# Nanobody design against a DUF4267 domain-containing protein

The target, a DUF4267 domain-containing protein from Actinomycetes: MEKEQARQLAETVAWGRIAIGVTALVAPTLPLRPWVGRDFAWQPRAKLLARSLGARDLALGIGVILALRHDGPVRGWVEGSGVADAGDCLSTLLAFGKLPKSGRWLVLLSAAGAAAAARIAAPAVD

The starting nanobody, numbered sequentially along its chain: QVQLVESGGGLVQAGGSLRLSCAASGLTISTYNLGWFRQAPGKEREFVAAIDVFDLTDYADSVKGRFTISRDNSKNTQYLQMNSLKPEDTAVYYCAAHDEFSFDYSDDYIYWGQGTQVTVSS

Computed backbone of the complex, before any changes:
Amino acid sequence: MEKEQARQLAETVAWGRIAIGVTALVAPTLPLRPWVGRDFAWQPRAKLLARSLGARDLALGIGVILALRHDGPVRGWVEGSGVADAGDCLSTLLAFGKLPKSGRWLVLLSAAGAAAAARIAAPAVD
Amino acid sequence: QVQLVESGGGLVQAGGSLRLSCAASGLTISTYNLGWFRQAPGKEREFVAAIDVFDLTDYADSVKGRFTISRDNSKNTQYLQMNSLKPEDTAVYYCAAHDEFSFDYSDDYIYWGQGTQVTVSS
């Protein structure tokens, strides 16, 4: 992958991650419903965890954007984001049978796609 | 002392309607996330509907289009309007509340009502 393409992919994924992070901070039930079900998503402890994960995603996404804007090293932020996405995949797989039928696939495939994008882009971003 | 008191349950024919009320005391519902859950005999308690502090609503798939949750902050009361009732809606219905930005460190982080029976005959 060429450097320009890798940087554009990293930026696109980072903006998506920022959007998800902001959504989880402002409206935590919304990203939770398809992932962990409406019963749990309504509860205050689930909202706490969703906001914390949102803050994680926001920090990772902002890190990529700032590195791109300031011509700093981007690769570490992209690889760190990919580790987070792989962790989301693993967590979803470990609980797979207990998660909502369609939402578990949505989250698994989205996280896997983002992790794959990070793996493809990271070697070429700097 | 926080209390949630349900009313409006009863026996109704299939296709009929009921309106459940949940009057709160000891808290001001305007800053609370509100919800309704139900439990049929031999089944686990299940989510029915919720309304958050911004009046955004959510419903279980089995009740979408038939049930409507609402709140009246001036009466400190939430409502569940149940239309097109089916025998499978038969259950004890519980209202619930928790504050969005909890500074309540009590053991009861979710307040529950005592329940009201809804029976839908075919």

All structures and binding effects here are computed, not measured, and may be mistaken.

1. The binder's Y59, in CDR2, hydrogen-bonds through its backbone to the target's R38. How should Y59F rank in predicted binding against the baseline, the best design so far? Level with it, so the starting design stays. F59 only grazes R38, and the binder's A50 loses its contact with the target's W42. The tyrosine hydroxyl and these contacts appear to matter little.

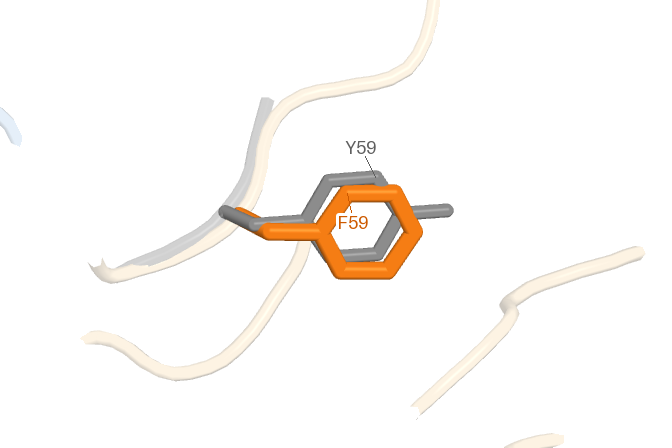
Y59F, with no target residue near enough to draw; close-ups show the old side chain in gray, the new one in orange and target residues in blue. Each close-up shows one of several predicted models, with close polar atoms joined by dashes; a bond that most other predictions lack is treated as absent in the text.

2. The binder's L34, in CDR1, just brushes the target's W42. Does L34I compromise predicted binding? No, it matches the baseline and is not kept. I34 touches W42 just as lightly, so reshaping a hydrophobic side chain this peripheral to the contact probably gives the target nothing new.

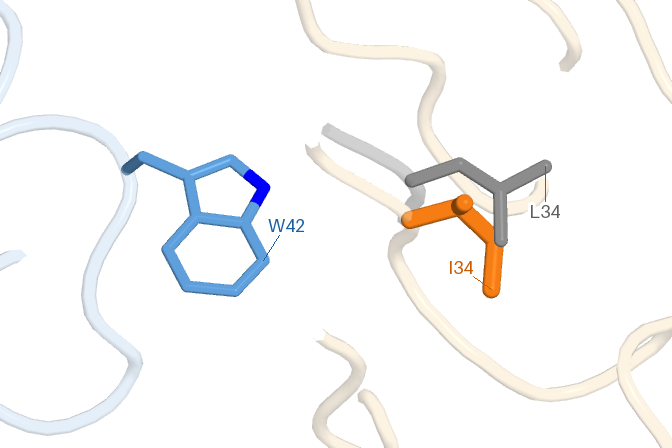
L34I beside the target's W42.

3. In CDR3, the binder's I110 rests against the target's W42. What verdict would you give I110Q? Unfavourable; predicted binding goes down, and the change is dropped. The variant has no reliable modelled pose, so its contacts are unknown. A polar amide is plausibly a poorer partner for the tryptophan ring than a compact hydrophobic side chain.

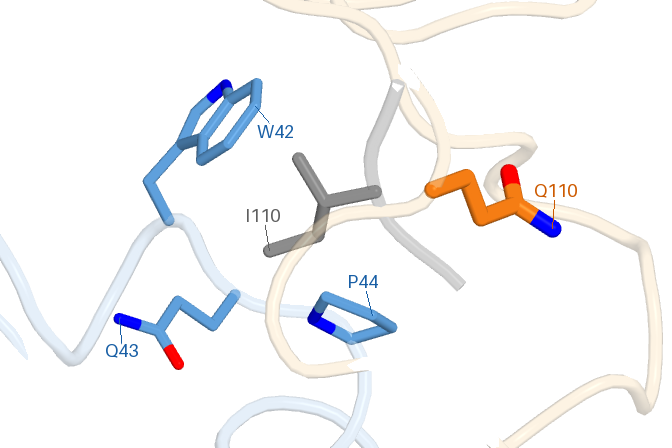
I110Q, laid onto the earlier design's pose, with the target's W42, Q43 and P44.

4. The binder's F101, also in CDR3, makes only glancing contact with the target's R51. Where should F101D rank in predicted binding? Far below the baseline, which stands. No dependable pose emerges, and the faint original contact does not explain so large a loss. Aspartate might seem a natural partner for arginine, but the aromatic ring may be supporting the loop's shape or covering a nonpolar surface.

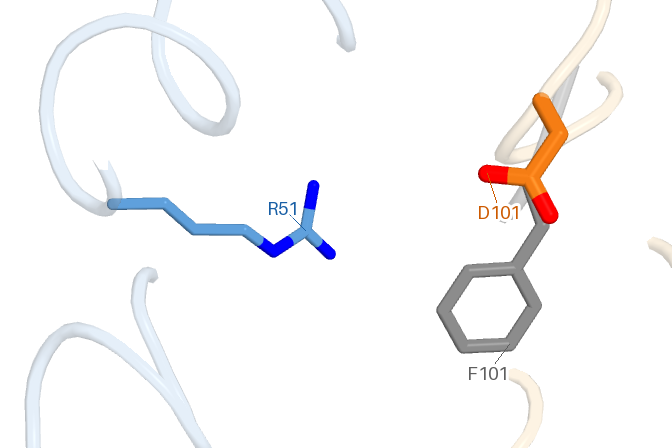
F101D beside the target's R51.

5. The binder's CDR3 residue Y109 lies against the target's P44. Does Y109R weaken predicted binding? No, it is about the same, and the baseline is unchanged. R109 finds no lasting partner. The binder's H98 gains contact with the target's K47, while its A50 and D58 stop packing against the target's W42 and R33, respectively. The tyrosine's contact with P44 seems dispensable.

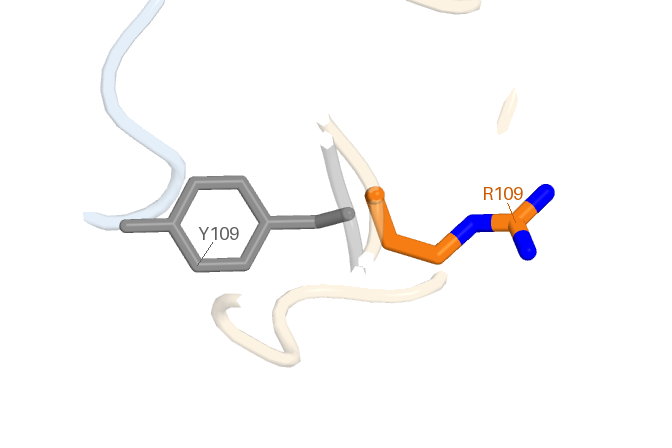
Y109R, with the old binder laid onto the new pose and no target residue near enough to draw.

6. The binder's D52, in CDR2, has no consistent contact with the target. What is your verdict on D52N? Unfavourable; binding is predicted to fall, and aspartate stays. N52 grazes the target's L30, and the binder's D107 gains a salt bridge to the target's R45. These contacts do not account for the decline, though removing a negative charge could be costly opposite an arginine-rich surface.

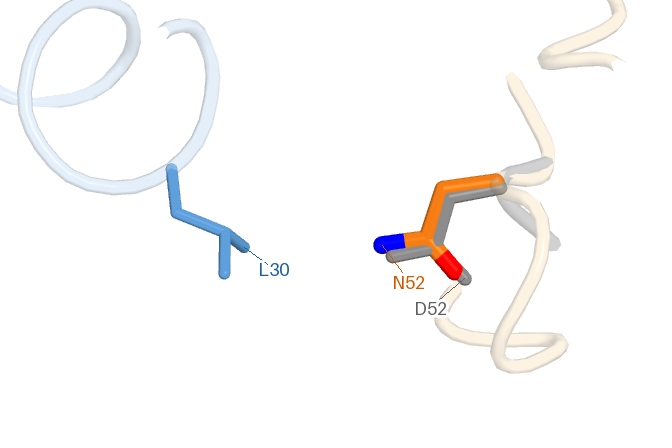
D52N near the target's L30, with the old binder laid onto the new pose.

7. The baseline still has Y109 against the target's P44. How should Y109P rank in predicted binding? Level with the baseline, so it is set aside. P109 keeps the P44 contact, and the binder's H98 reaches the target's K47. The binder loses A50's packing with target W42, D58's with target R33 and Y59's backbone hydrogen bond to target R38. Position 109 appears to accept very different shapes.

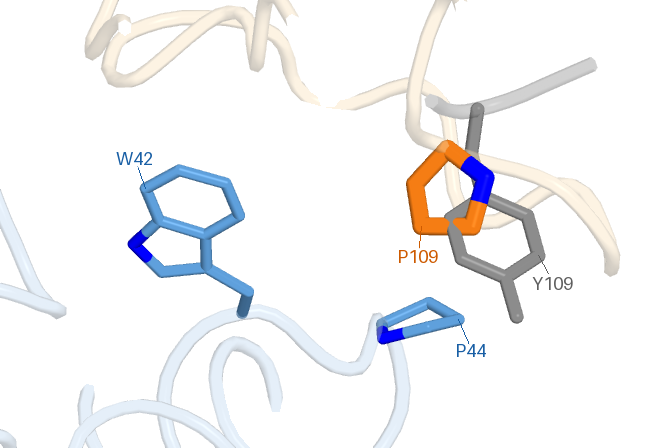
Y109P with the target's W42 and P44, the old binder laid onto the new pose.

8. The binder's H98, in CDR3, sits against the target's W42. Does H98M compromise predicted binding? No, it is an improvement and becomes the baseline. M98 contacts both W42 and the target's K47, although the binder's D58 no longer packs against the target's R33. Flexible, nonpolar methionine probably fits the tryptophan ring and the lysine's hydrocarbon stem better than polar histidine does.

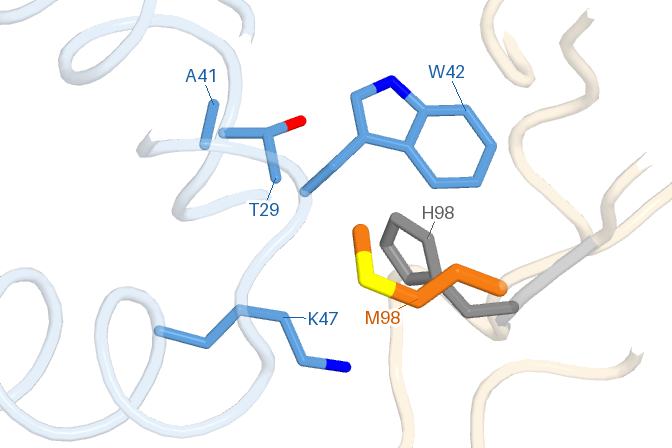
H98M among the target's T29, A41, W42 and K47, with the old binder laid onto the new pose.

9. With M98 in place, the binder's Y109 has no persistent target contact. What verdict would you give Y109D? Favourable; predicted binding rises sharply, and the baseline now carries both changes. D109 packs against the target's P44 and forms a salt bridge with its K47. The binder also gains a bond from F101's backbone to target R51 and a salt bridge from D107 to target R45. The likely cause is a charge pairing that neither arginine nor proline could offer, though those were tried without M98.

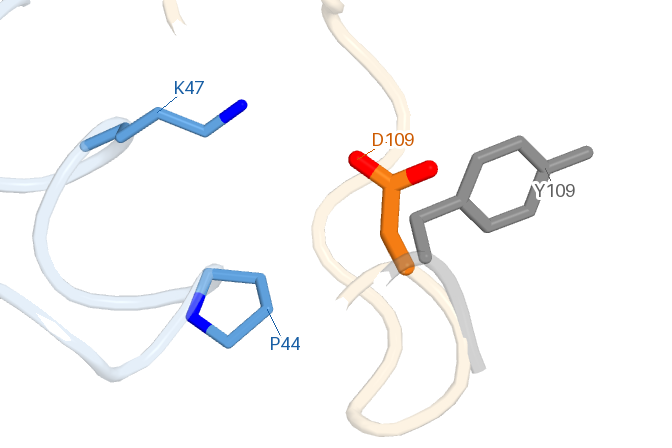
Y109D with the target's P44 and K47.

10. The binder's D58, in CDR2, packs against the target's R38 and forms a salt bridge with it. Where should D58E rank in predicted binding? Level with the baseline, so D58 stays. The longer E58 keeps both interactions and adds a salt bridge to the target's R33. Its extra flexibility may offset the new pairing, and either acid seems to serve.

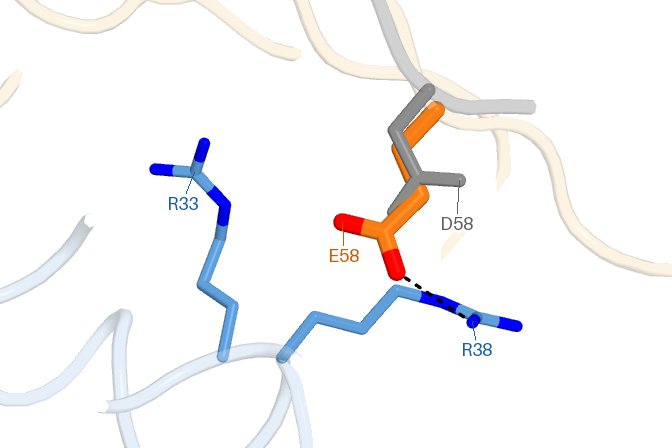
D58E with the target's R33 and R38.

11. The binder's E100, in CDR3, lies against the target's A27 and T29. It hydrogen-bonds to T29's side chain and backbone, and through its own backbone to the target's R51. Does E100F compromise predicted binding? Yes, severely, and it is discarded. F100 keeps only the A27 contact, while the binder's D52 and F54 lose their packing with target R33 and A27, respectively. A phenyl ring cannot replace the carboxylate's hydrogen bonds, which probably anchor the loop.

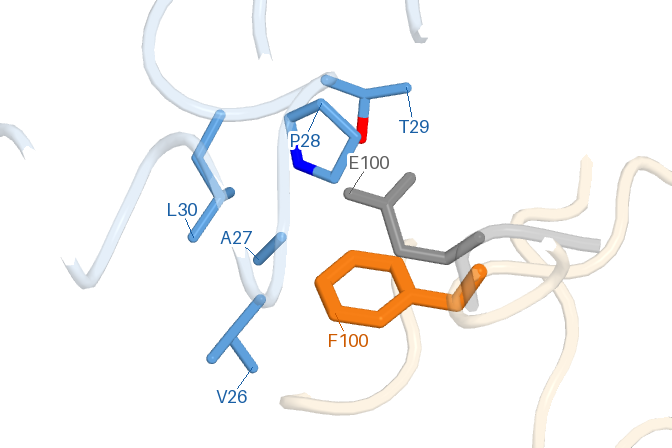
E100F beside the target's V26, A27, P28, T29 and L30.

12. In the present baseline, the binder's F101 rests on the target's V26 and hydrogen-bonds through its backbone to the target's R51. What is your verdict on F101I? Unfavourable; predicted binding drops, and phenylalanine stays. I101 preserves the backbone bond but loses V26. Together with F101D, this suggests that the position needs the ring's size or shape, and that being hydrophobic is not enough.

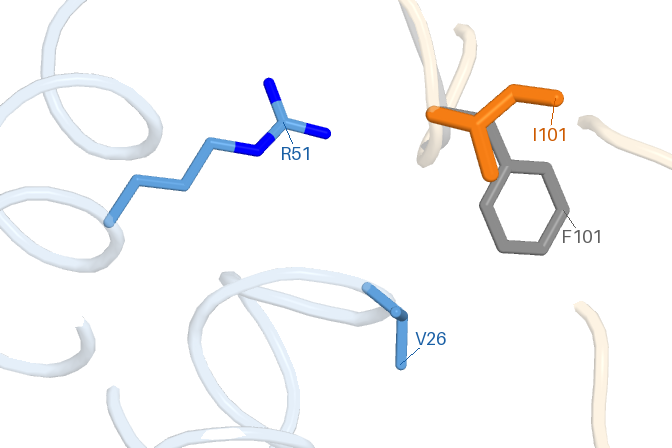
F101I with the target's V26 and R51.

13. The binder's E100 still contacts the target's A27 and hydrogen-bonds to its T29 and R51. How should E100S rank in predicted binding? Far below the baseline, which is retained. S100 merely skims the target's V26, A27, P28, K47 and R51, and the hydrogen bonds are gone. Since small, polar serine and bulky phenylalanine both fare badly, the site probably needs glutamate's combination of reach and charged hydrogen-bond acceptors.

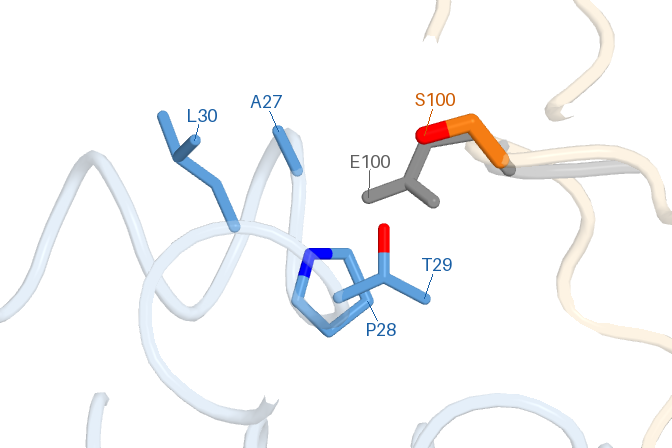
E100S beside the target's A27, P28, T29 and L30.

14. The binder's Y105, in CDR3, nestles against the target's P44, R45, K47 and L48 and hydrogen-bonds to its R51. Does Y105F weaken predicted binding? Yes, greatly, so it is not adopted. F105 is left just brushing P44. The binder also loses F54's contact with target A27, M98's with target P44 and F101's backbone bond to target R51. Only a hydroxyl has been removed, so its hydrogen bond likely seats the ring and steadies the surrounding loop.

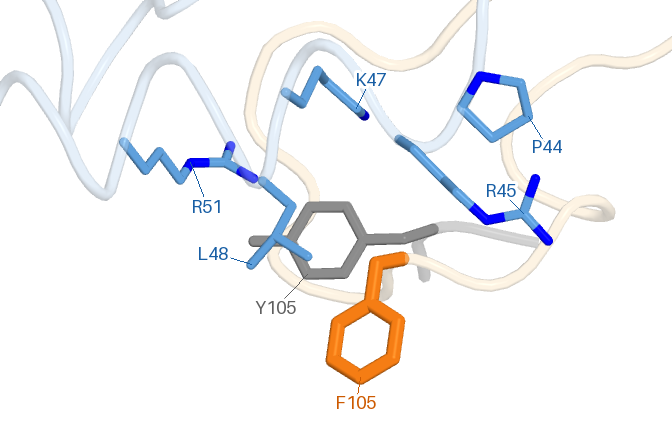
Y105F with the target's P44, R45, K47, L48 and R51.

15. The binder's I110 now touches both W42 and P44 of the target. What verdict would you give I110V? Neutral; predicted binding is about flat, and isoleucine stays. V110 keeps both contacts, though the binder's F101 loses its backbone bond to the target's R51. Set beside I110Q, this suggests that nonpolar character matters more here than exact length.

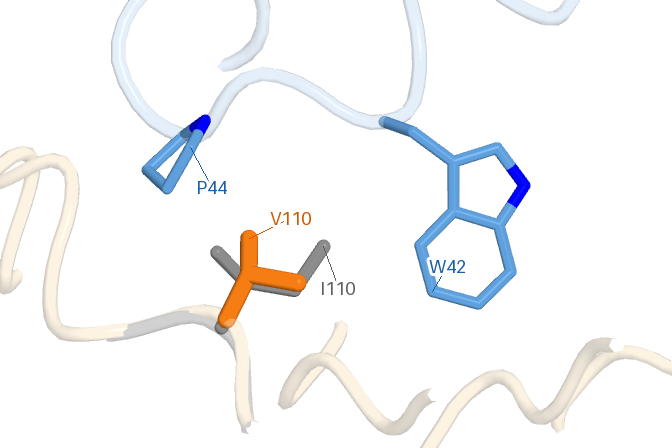
I110V with the target's W42 and P44.

The best design overall comes from trial 9 and carries H98M and Y109D. It is predicted to bind far better than the starting nanobody, with moderate confidence in the modelled interface.

Its sequence: QVQLVESGGGLVQAGGSLRLSCAASGLTISTYNLGWFRQAPGKEREFVAAIDVFDLTDYADSVKGRFTISRDNSKNTQYLQMNSLKPEDTAVYYCAAMDEFSFDYSDDDIYWGQGTQVTVSS

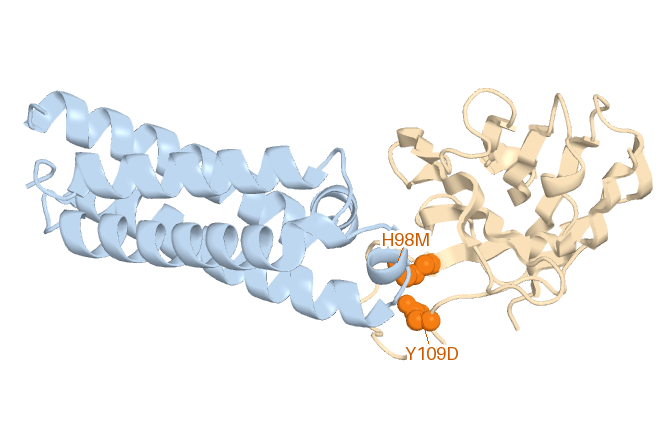
The final complex, with the target in pale blue, the binder in pale orange and the side chains that differ from the start as orange spheres.

The predictions favour a binder that covers the target's W42 and P44 with nonpolar side chains and meets the surrounding basic residues with acids and hydrogen bonds. CDR3 carries most of this interface. Against W42 and P44, it does well with methionine at 98 and isoleucine or valine at 110, while the binder's F37, A50 and A96 also line W42. Aspartate at binder position 109 pairs with the target's K47. The binder's D107, D52 and D58 pair with the target's R45, R33 and R38, respectively, and glutamate serves about equally at 58.

The binder positions that look least forgiving are 100, which wants glutamate to bond with target T29; 101, which wants an aromatic ring against target V26; and 105, which wants tyrosine, hydroxyl included, to reach target R51. The predictions argue against replacing these residues, neutralising D52 or putting a polar side chain at 110. Conservative changes at binder positions 34 and 59 appear harmless but bring no gain.